# Substitutions in a nanobody directed at a Sphingomonas UrcA family protein

The target was a UrcA family protein from Sphingomonas, possibly a single domain of it. Its binding site was largely helical, with adjoining strand residues, and mixed nonpolar and charged side chains.

Target sequence: MILLALAIQAVTPAPAPESDIVVIGRKLDAWRSKLTSEKGRVTCVTKVSTGDAEIDAIGCTVMTECFPKSRSAFEATTAKGLSRGERKRLMTVAEQAMLACVMPRRDELVGDLVARRRAVEGRGA

Starting nanobody (VHH) sequence: QVQLQESGGGLVQAGDSLRLSCTTSGSTSRIKVIGWFRQAPGEEREFGASITWFGFTLYADSVKGRFTISRDNAKNTVYLQMNSLKAEDTAVYYCAANTRGLESLDSVVRYWGQGTQVTVSS

A model of the two together, with the target as the first chain:
């Protein structure tokens, strides 16, 4: 009886360590910035750092690359005469357009950073 | 928490149609935007199509006119109808959802499915 219970429990695998990609992604979730646009220039400043300047740089790179593609959608949210509901819907549309750029660019830049760090440090997976 | 499960992938011939499904569960009333991304072998993940909670749709240029995204709120399911399939549509298709938006411009999309393979032979 006891031996059968131990055999059943032996099927449970140990938790796997989190990948570098997952760790960096979690740090970016806490990252905050201020994005300003003046005369067509987009400026990004980190407000809440991840503690890692290269990861912070990924954040600002993604925002400055992706915001111009969605600028007109964000400008539409500032039109006069919009109801609160209309403004909320237009903001969601602007966010939708920006997410189409942000998601693949973030994944790409995080992957590039992980690859660079592995090459420098000589670490395997 | 939101869980996403893709289904409907398979092997088809060029010119065929295929419908993908993404079934959502958990805190689904919080989903603002849900859609499809795809990744071909050796390439980066790219945007395909998405739909807002109020039905506004967005498509990548490469699929516009051939793909249609829709949702059935009663079934908590989002569909991607893919018509006139081409070899270059071969990819793993991922469902993805955003519950927070970019209200602070520092938020990130959080939920991905496991992916479903679509293979289009010529």
């Amino acid at each position: 009886m006891i031996l059968l219970a131990l055999a059943i429990q032996a099927v449970t695998p140990a938790p796997a360590p989190e990948s570098d990609i997952v760790v960096i992604g979690r740090k970016l979730d806490a990252w905050r910035s201020k994005l300003t646009s003046e005369k067509g220039r987009v400026t990004c400043v980190t407000k809440v750092s991840t503690g890692d300047a290269e990861i912070d740089a990924i954040g600002c790179t993604v925002m400055t690359e992706c915001f111009p593609k969605s600028r007109s959608a964000f400008e539409a949210t500032t039109a006069k005469g919009l109801s609160r509901g209309e403004r909320k819907r237009l903001m969601t549309v602007a966010e939708q357009a920006m997410l189409a750029c942000v998601m693949p660019r973030r994944d790409e830049l995080v992957g590039d950073l992980v690859a660079r760090r592995r090459a420098v440090e000589g670490r395997g997976a | 928490q939101v869980q996403l499960q893709e289904s409907g992938g398979g092997l088809v011939q060029a010119g065929d149609s295929l419908r993908l499904s993404c079934t959502t569960s958990g805190s689904t009333s919080r989903i603002k935007v849900i859609g499809w991304f795809r990744q071909a072998p050796g390439e980066e993940r790219e945007f395909g199509a998405s739909i807002t909670w109020f039905g506004f749709t967005l498509y990548a240029d490469s699929v516009k006119g051939r793909f249609t995204i829709s949702r059935d709120n009663a079934k908590n399911t989002v569909y991607l109808q893919m018509n006139s399939l081409k070899a270059e549509d071969t990819a793993v298709y991922y469902c993805a959802a955003n519950t927070r938006g970019l209200e602070s411009l520092d938020s990130v999309v959080r939920y991905w499915g496991q992916g479903t393979q679509v293979t289009v032979s010529s």

Residues were numbered sequentially along each chain, rather than by an antibody scheme. All structures and effects on binding came from computation, not experiment.

Initially, the binder's CDR2 loop lay against target residues between Arg89 and Ala97, CDR3 reached target Glu95 and nearby hydrophobic residues, and the framework covered target Ala100 and Met103. Each candidate was made from, and compared with, the best design so far, termed the template.

## F56R

The predicted effect of F56R, in CDR2, was to strengthen binding greatly. Like phenylalanine, arginine packed on target Val93 and made a backbone hydrogen bond to target Gln96, but its polar side chain added hydrogen bonding to Gln96. The pose shifted, bringing binder Val33, Glu44 and Arg45 against target Leu99, Asp107 and Met103, respectively. Arginine probably suited this spot by pairing a nonpolar stem with a hydrogen-bonding tip. This candidate became the template.

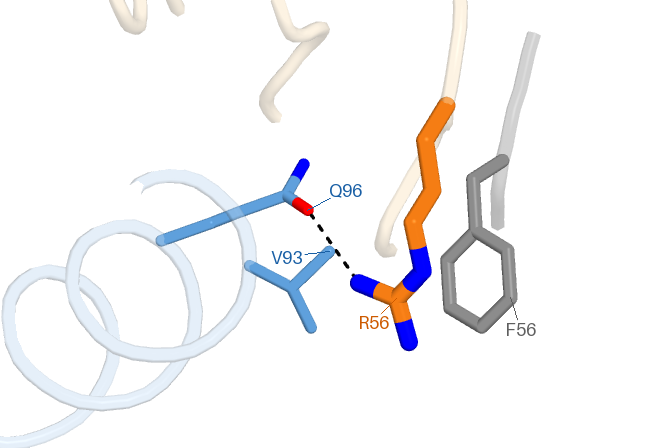
F56R beside target Val93 and Gln96, with the old side chain gray, the new one orange and target residues blue. Each close-up shows one of several predicted models, with close polar atoms joined by dashes; the text goes by what most predictions agree on, which may be fewer bonds.

## D106L

With D106L in CDR3, the binder was predicted to bind far worse. In the template, Asp106 only grazed target Arg32, Met63 and Glu95; with leucine, no reliable pose emerged. Such faint contacts did not explain the loss, and the template was kept.

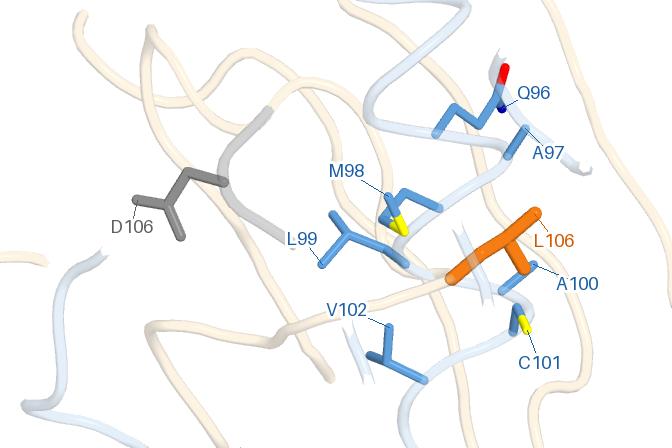
D106L laid onto the template's pose, near target residues Gln96 to Val102.

## I51L

I51L, in CDR2, sharply lowered predicted affinity. Ile51 had scarcely reached target Gln96, yet the leucine candidate could not be placed with confidence. The altered branching may have disturbed the nanobody's own packing beneath the loop.

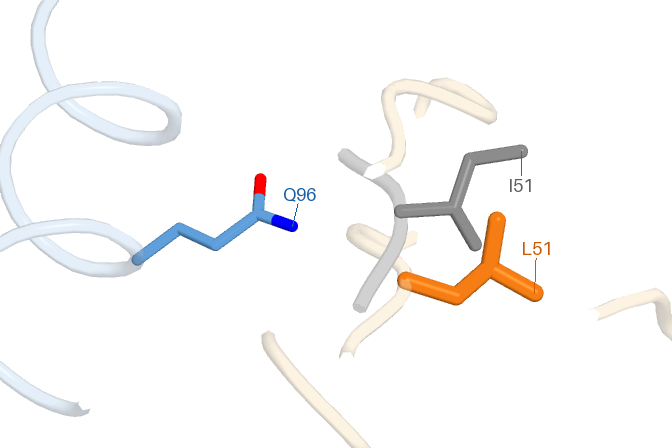
I51L near target Gln96.

## R56I

Under R56I, the modelled interface became much weaker. Isoleucine retained the packing on target Val93 and the backbone bond to target Gln96, but lost the side-chain hydrogen bond. The pose shifted, and binder Glu44 and Arg45 left target Asp107 and Met103. Both nonpolar residues tried here thus trailed arginine, suggesting that its polar tip mattered.

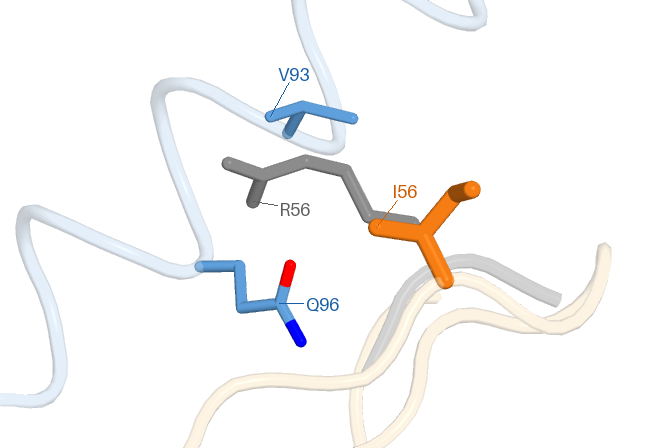
R56I beside target Val93 and Gln96.

## L102Y

L102Y was predicted to render the binder far less potent than the template. Leu102, in CDR3, had rested on target Met91 and Glu95, whereas tyrosine gave no dependable pose. The larger, rigid ring may not have fitted beside the helix.

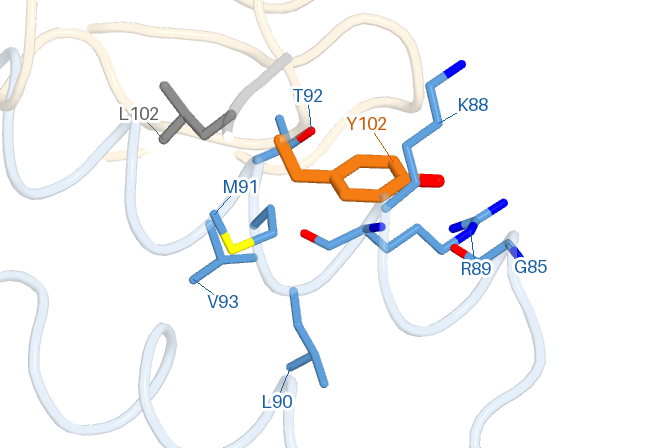
L102Y laid onto the template's pose, near target Lys88, Met91 and Thr92.

## R110Q

The computed effect of R110Q was to weaken binding greatly. Arg110, in CDR3, had hydrogen-bonded to the backbone of target Asp29 and Trp31 and packed on target Arg32. Glutamine removed the like-charge pairing with Arg32 but left the pose uncertain, so arginine's reach to the backbone probably outweighed that repulsion.

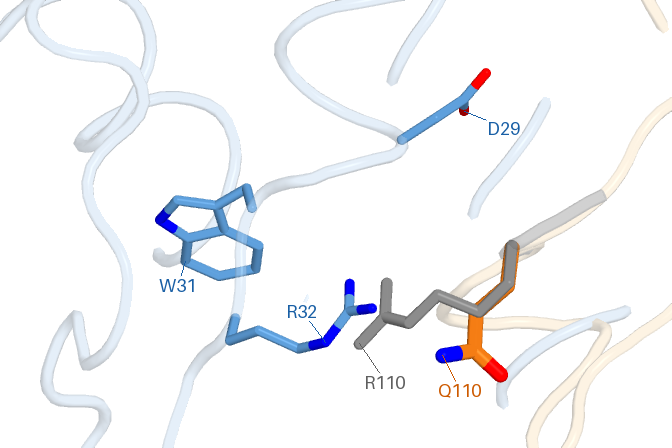
R110Q laid onto the template's pose, near target Asp29, Trp31 and Arg32.

## L58Y

With L58Y in CDR2, the binder was expected to bind much worse. Leu58 had packed against target Gln96, and no convincing complex was obtained with tyrosine. This edge of the helix may have required leucine's particular shape.

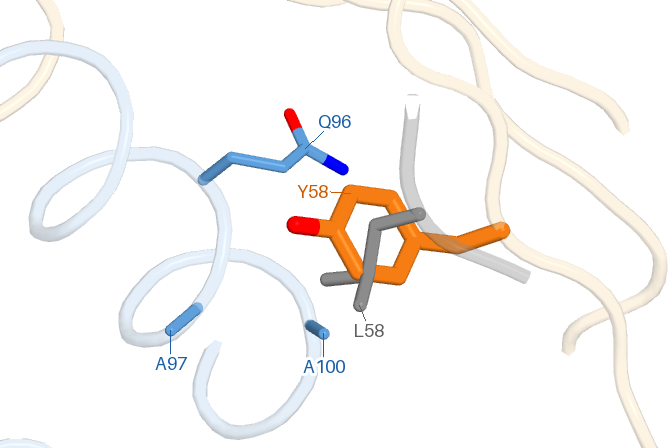
L58Y near target Gln96, Ala97 and Ala100.

## F54A

F54A lowered predicted affinity substantially. The ring of Phe54, in CDR2, had covered target Arg89, Thr92 and Val93, and the alanine candidate had no well-defined pose. A methyl group presumably could not bury the same patch.

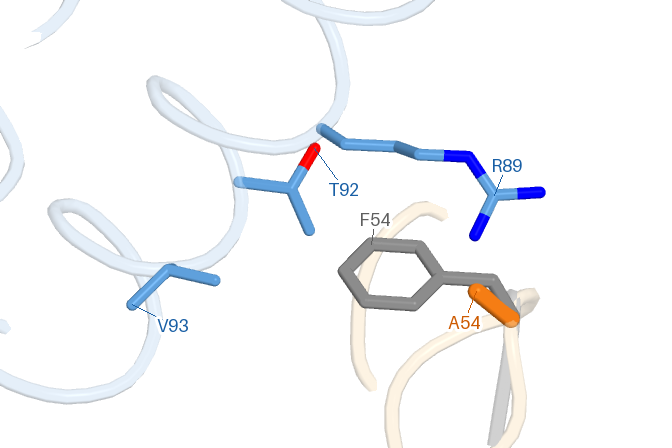
F54A laid onto the template's pose, near target Arg89, Thr92 and Val93.

## S50N and N98R

Under S50N and N98R together, the predicted interface became far weaker. Ser50 in CDR2 had hydrogen-bonded to target Gln96, and Asn98 in CDR3 to target Glu95. Although arginine could in principle pair with glutamate, the candidate could not be positioned reliably. Either enlargement might have disrupted these short polar links.

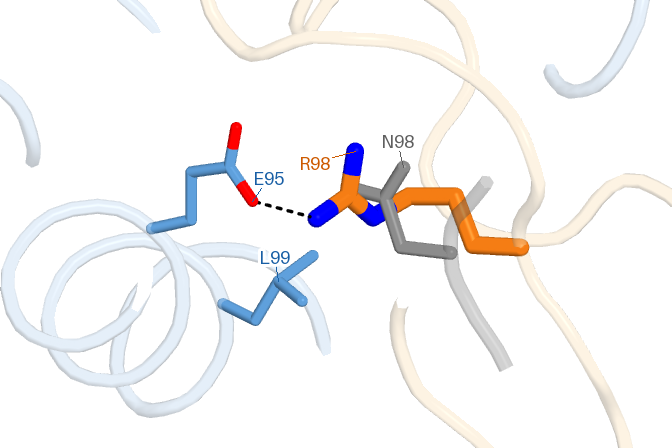
N98R near target Glu95 and Leu99.

## S104Q and D106G

S104Q with D106G, both in CDR3, was predicted to make the binder less potent. Ser104 had packed on target Lys34 and hydrogen-bonded to the backbone of target Leu35; glutamine lay against target Arg32 instead. Gly106 gained a backbone hydrogen bond with target Leu28, but the pose shifted and framework contacts with target Met103 and Asp107 were lost. The substitutions' effects could not be separated, and neither was retained.

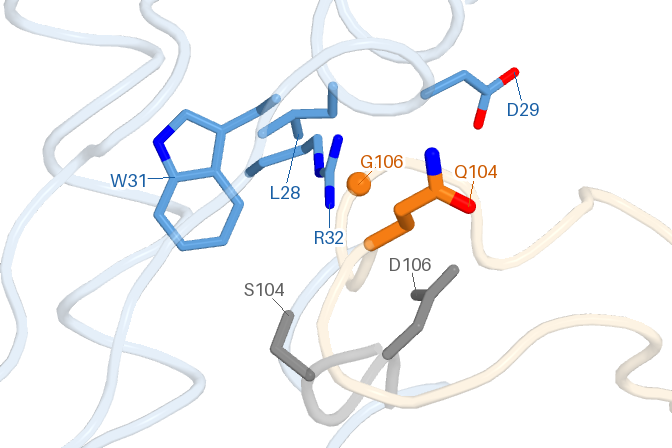
S104Q and D106G near target Leu28, Asp29, Trp31 and Arg32, with the template laid onto the new pose.

## K32E and S107T

The combined effect of K32E and S107T was to weaken predicted binding markedly. Lys32, in CDR1, had sat near the like-charged target Lys88, and Ser107, in CDR3, had packed on target Met98. No trustworthy pose remained. Glutamate might have traded one repulsion for another, with target Glu95, or threonine might have crowded Met98.

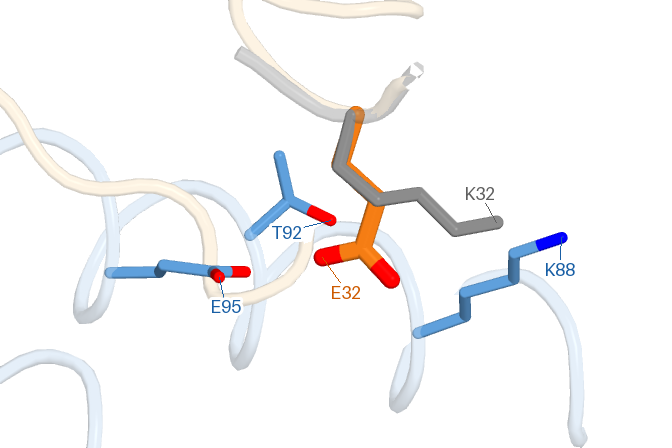
K32E laid onto the template's pose, near target Lys88, Thr92 and Glu95.

## L58I and S107A

With L58I and S107A in place, the binder was predicted to bind far worse. Leu58 and Ser107 had packed on target Gln96 and Met98, respectively, and their replacements yielded no reliable pose. Either the changed branching or the missing hydroxyl could have been responsible, although both changes were conservative.

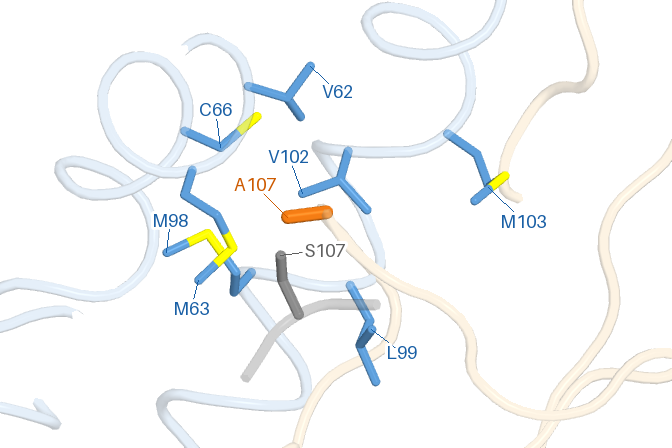
S107A laid onto the template's pose, near target Met63, Met98 and Val102.

## L102V and S104D

L102V with S104D raised predicted affinity. Valine gave up leucine's packing on target Met91 and Glu95 and made no lasting contact. Asp104 lost serine's bond to the target Leu35 backbone but kept the packing on target Lys34 and formed salt bridges with Lys34 and Lys47. Nearby, binder Leu105 gained target Met63, and binder Asp106 made a backbone hydrogen bond to target Glu95.

Charge complementarity was a plausible explanation, although neither substitution was tested alone. Both joined F56R in the new template.

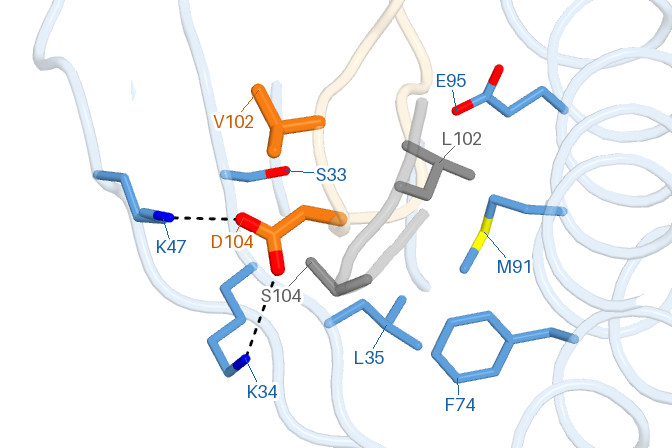
L102V and S104D near target Lys34, Lys47, Met91 and Glu95.

## S107D

Under S107D, the computed interface became much weaker. Ser107 had nestled against target Met63 and Met98, whereas aspartate only brushed target Arg32. Binder Leu105 also lost target Met63, and binder Asp106 lost target Glu95. A carboxylate was probably ill suited to the methionines, and its displacement may have pulled neighboring residues away.

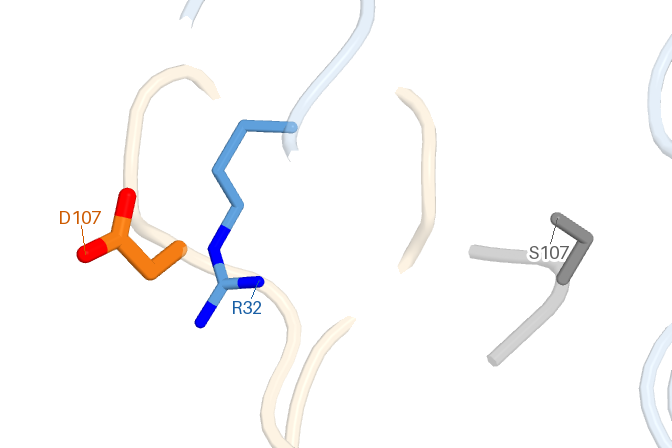
S107D near target Arg32, with the template laid onto the new pose.

## L105I

L105I was expected to leave the binder far less potent. Leu105, in CDR3, had filled a largely hydrophobic pocket formed by target Met63, Phe67, Phe74, Met91, Ala94, Glu95 and Met98. Isoleucine packed only on target Leu35 and Phe74, and the bridge from binder Asp104 to target Lys47 disappeared, as did hydrogen bonds to target Glu95. Branching nearer the backbone probably prevented deep insertion.

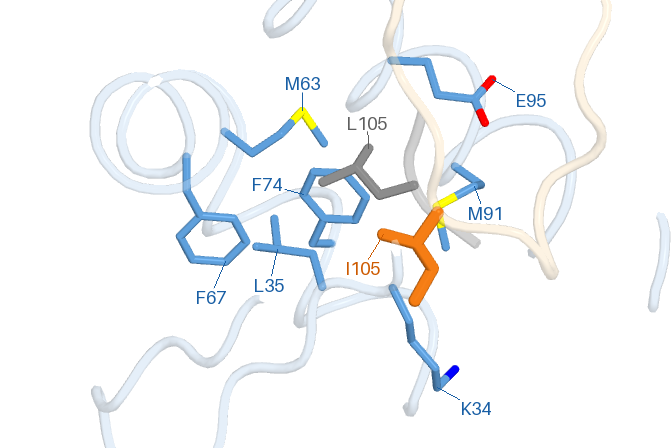
L105I near target Leu35, Met63, Phe67, Phe74 and Met91.

## E103L and S107F

The joint effect of E103L and S107F, in CDR3, was to weaken modelled binding greatly. Glu103 had hardly contacted target Met91, while leucine packed on target Phe67 and Phe74. Phe107 left target Met98, kept Met63 and reached Leu28, Trp31, Val62, Val102 and Arg106. However, the pose shifted, and binder Glu44 and Arg45 lost their packing on the target helix. The added hydrophobic contact apparently did not compensate for this rearrangement.

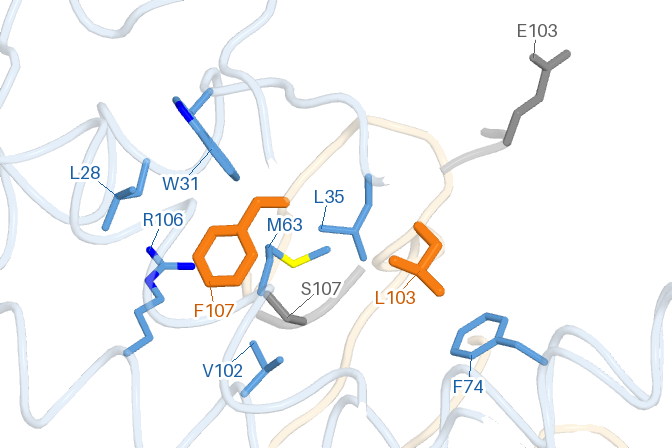
E103L and S107F near target Leu28, Trp31, Met63 and Phe74, with the template laid onto the new pose.

## V108S

With V108S in CDR3, the binder was predicted to bind much worse. Val108 had packed against target Asp29 and Trp31, and the serine candidate lacked a credible pose. The smaller, polar side chain probably covered the tryptophan poorly.

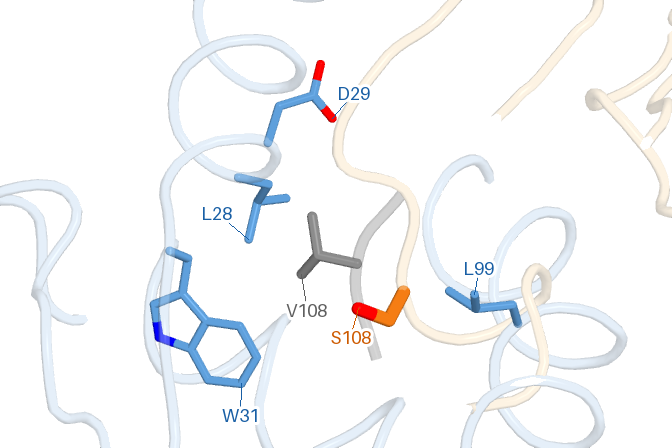
V108S laid onto the template's pose, near target Leu28, Asp29, Trp31 and Leu99.

## S50N and D106N

S50N with D106N sharply lowered predicted affinity. Asn50, like serine, hydrogen-bonded to target Gln96, and it added packing there. Asn106 lost aspartate's packing and backbone bond to target Glu95 and only skimmed target Arg32, Ser33 and Lys34. The pose shifted, and binder Asn98 also lost its bond to Glu95. Neither substitution was isolated, but every candidate replacing Ser50 or Asp106 had fared worse.

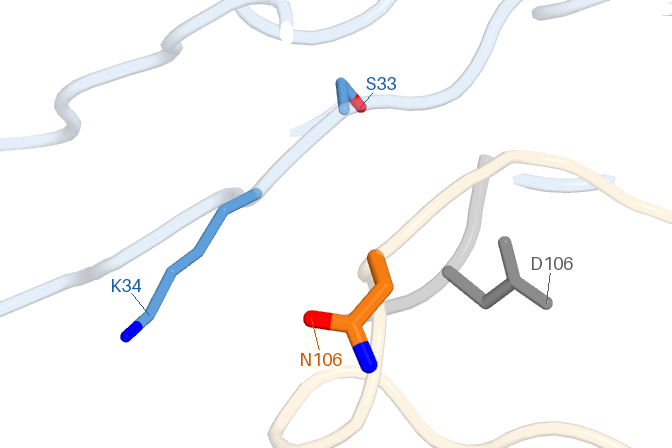
D106N near target Ser33 and Lys34, with the template laid onto the new pose.

## Final design and target preferences

The best design carried F56R, L102V and S104D. Its interface was modelled with confidence, and its predicted binding far exceeded that of the starting nanobody.

Final sequence: QVQLQESGGGLVQAGDSLRLSCTTSGSTSRIKVIGWFRQAPGEEREFGASITWFGRTLYADSVKGRFTISRDNAKNTVYLQMNSLKAEDTAVYYCAANTRGVEDLDSVVRYWGQGTQVTVSS

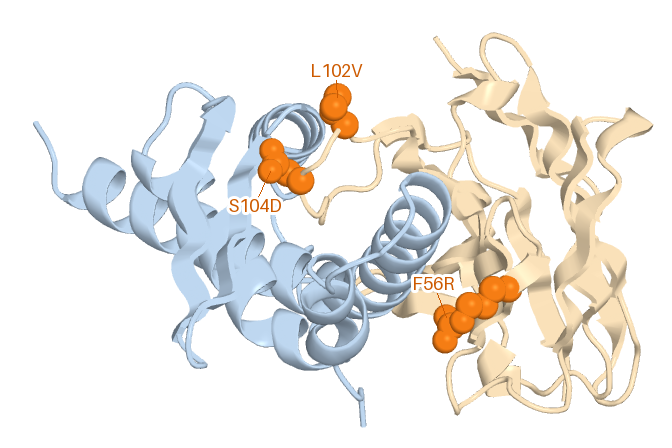
The final complex, with the target pale blue, the binder pale orange and the side chains of F56R, L102V and S104D as orange spheres.

In CDR2, the predictions favored an aromatic ring at binder position 54 over target Arg89, Thr92 and Val93, and arginine at 56 to pack on Val93 while hydrogen-bonding to Gln96. They also favored retaining binder Ser50, Ile51 and Leu58. Framework residues completed the interface around target Met103 and Asp107.

In CDR3, they favored leucine at 105 in the target's methionine- and phenylalanine-lined pocket, and aspartate at 104 facing target Lys34 and Lys47, accompanied by valine at 102. Binder Asn98 and Asp106 held target Glu95, Ser107 fitted against the methionines, and Val108 and Arg110 supplied packing and backbone hydrogen bonds, respectively, at target Asp29 and Trp31.

The predictions disfavored tyrosine at binder positions 58 and 102, a nonpolar residue at 56, a negative charge at 107, and small side chains at 54 and 108. Even exchanges between leucine and isoleucine were poorly tolerated, suggesting that this target required precise side-chain shape more than added hydrophobic bulk.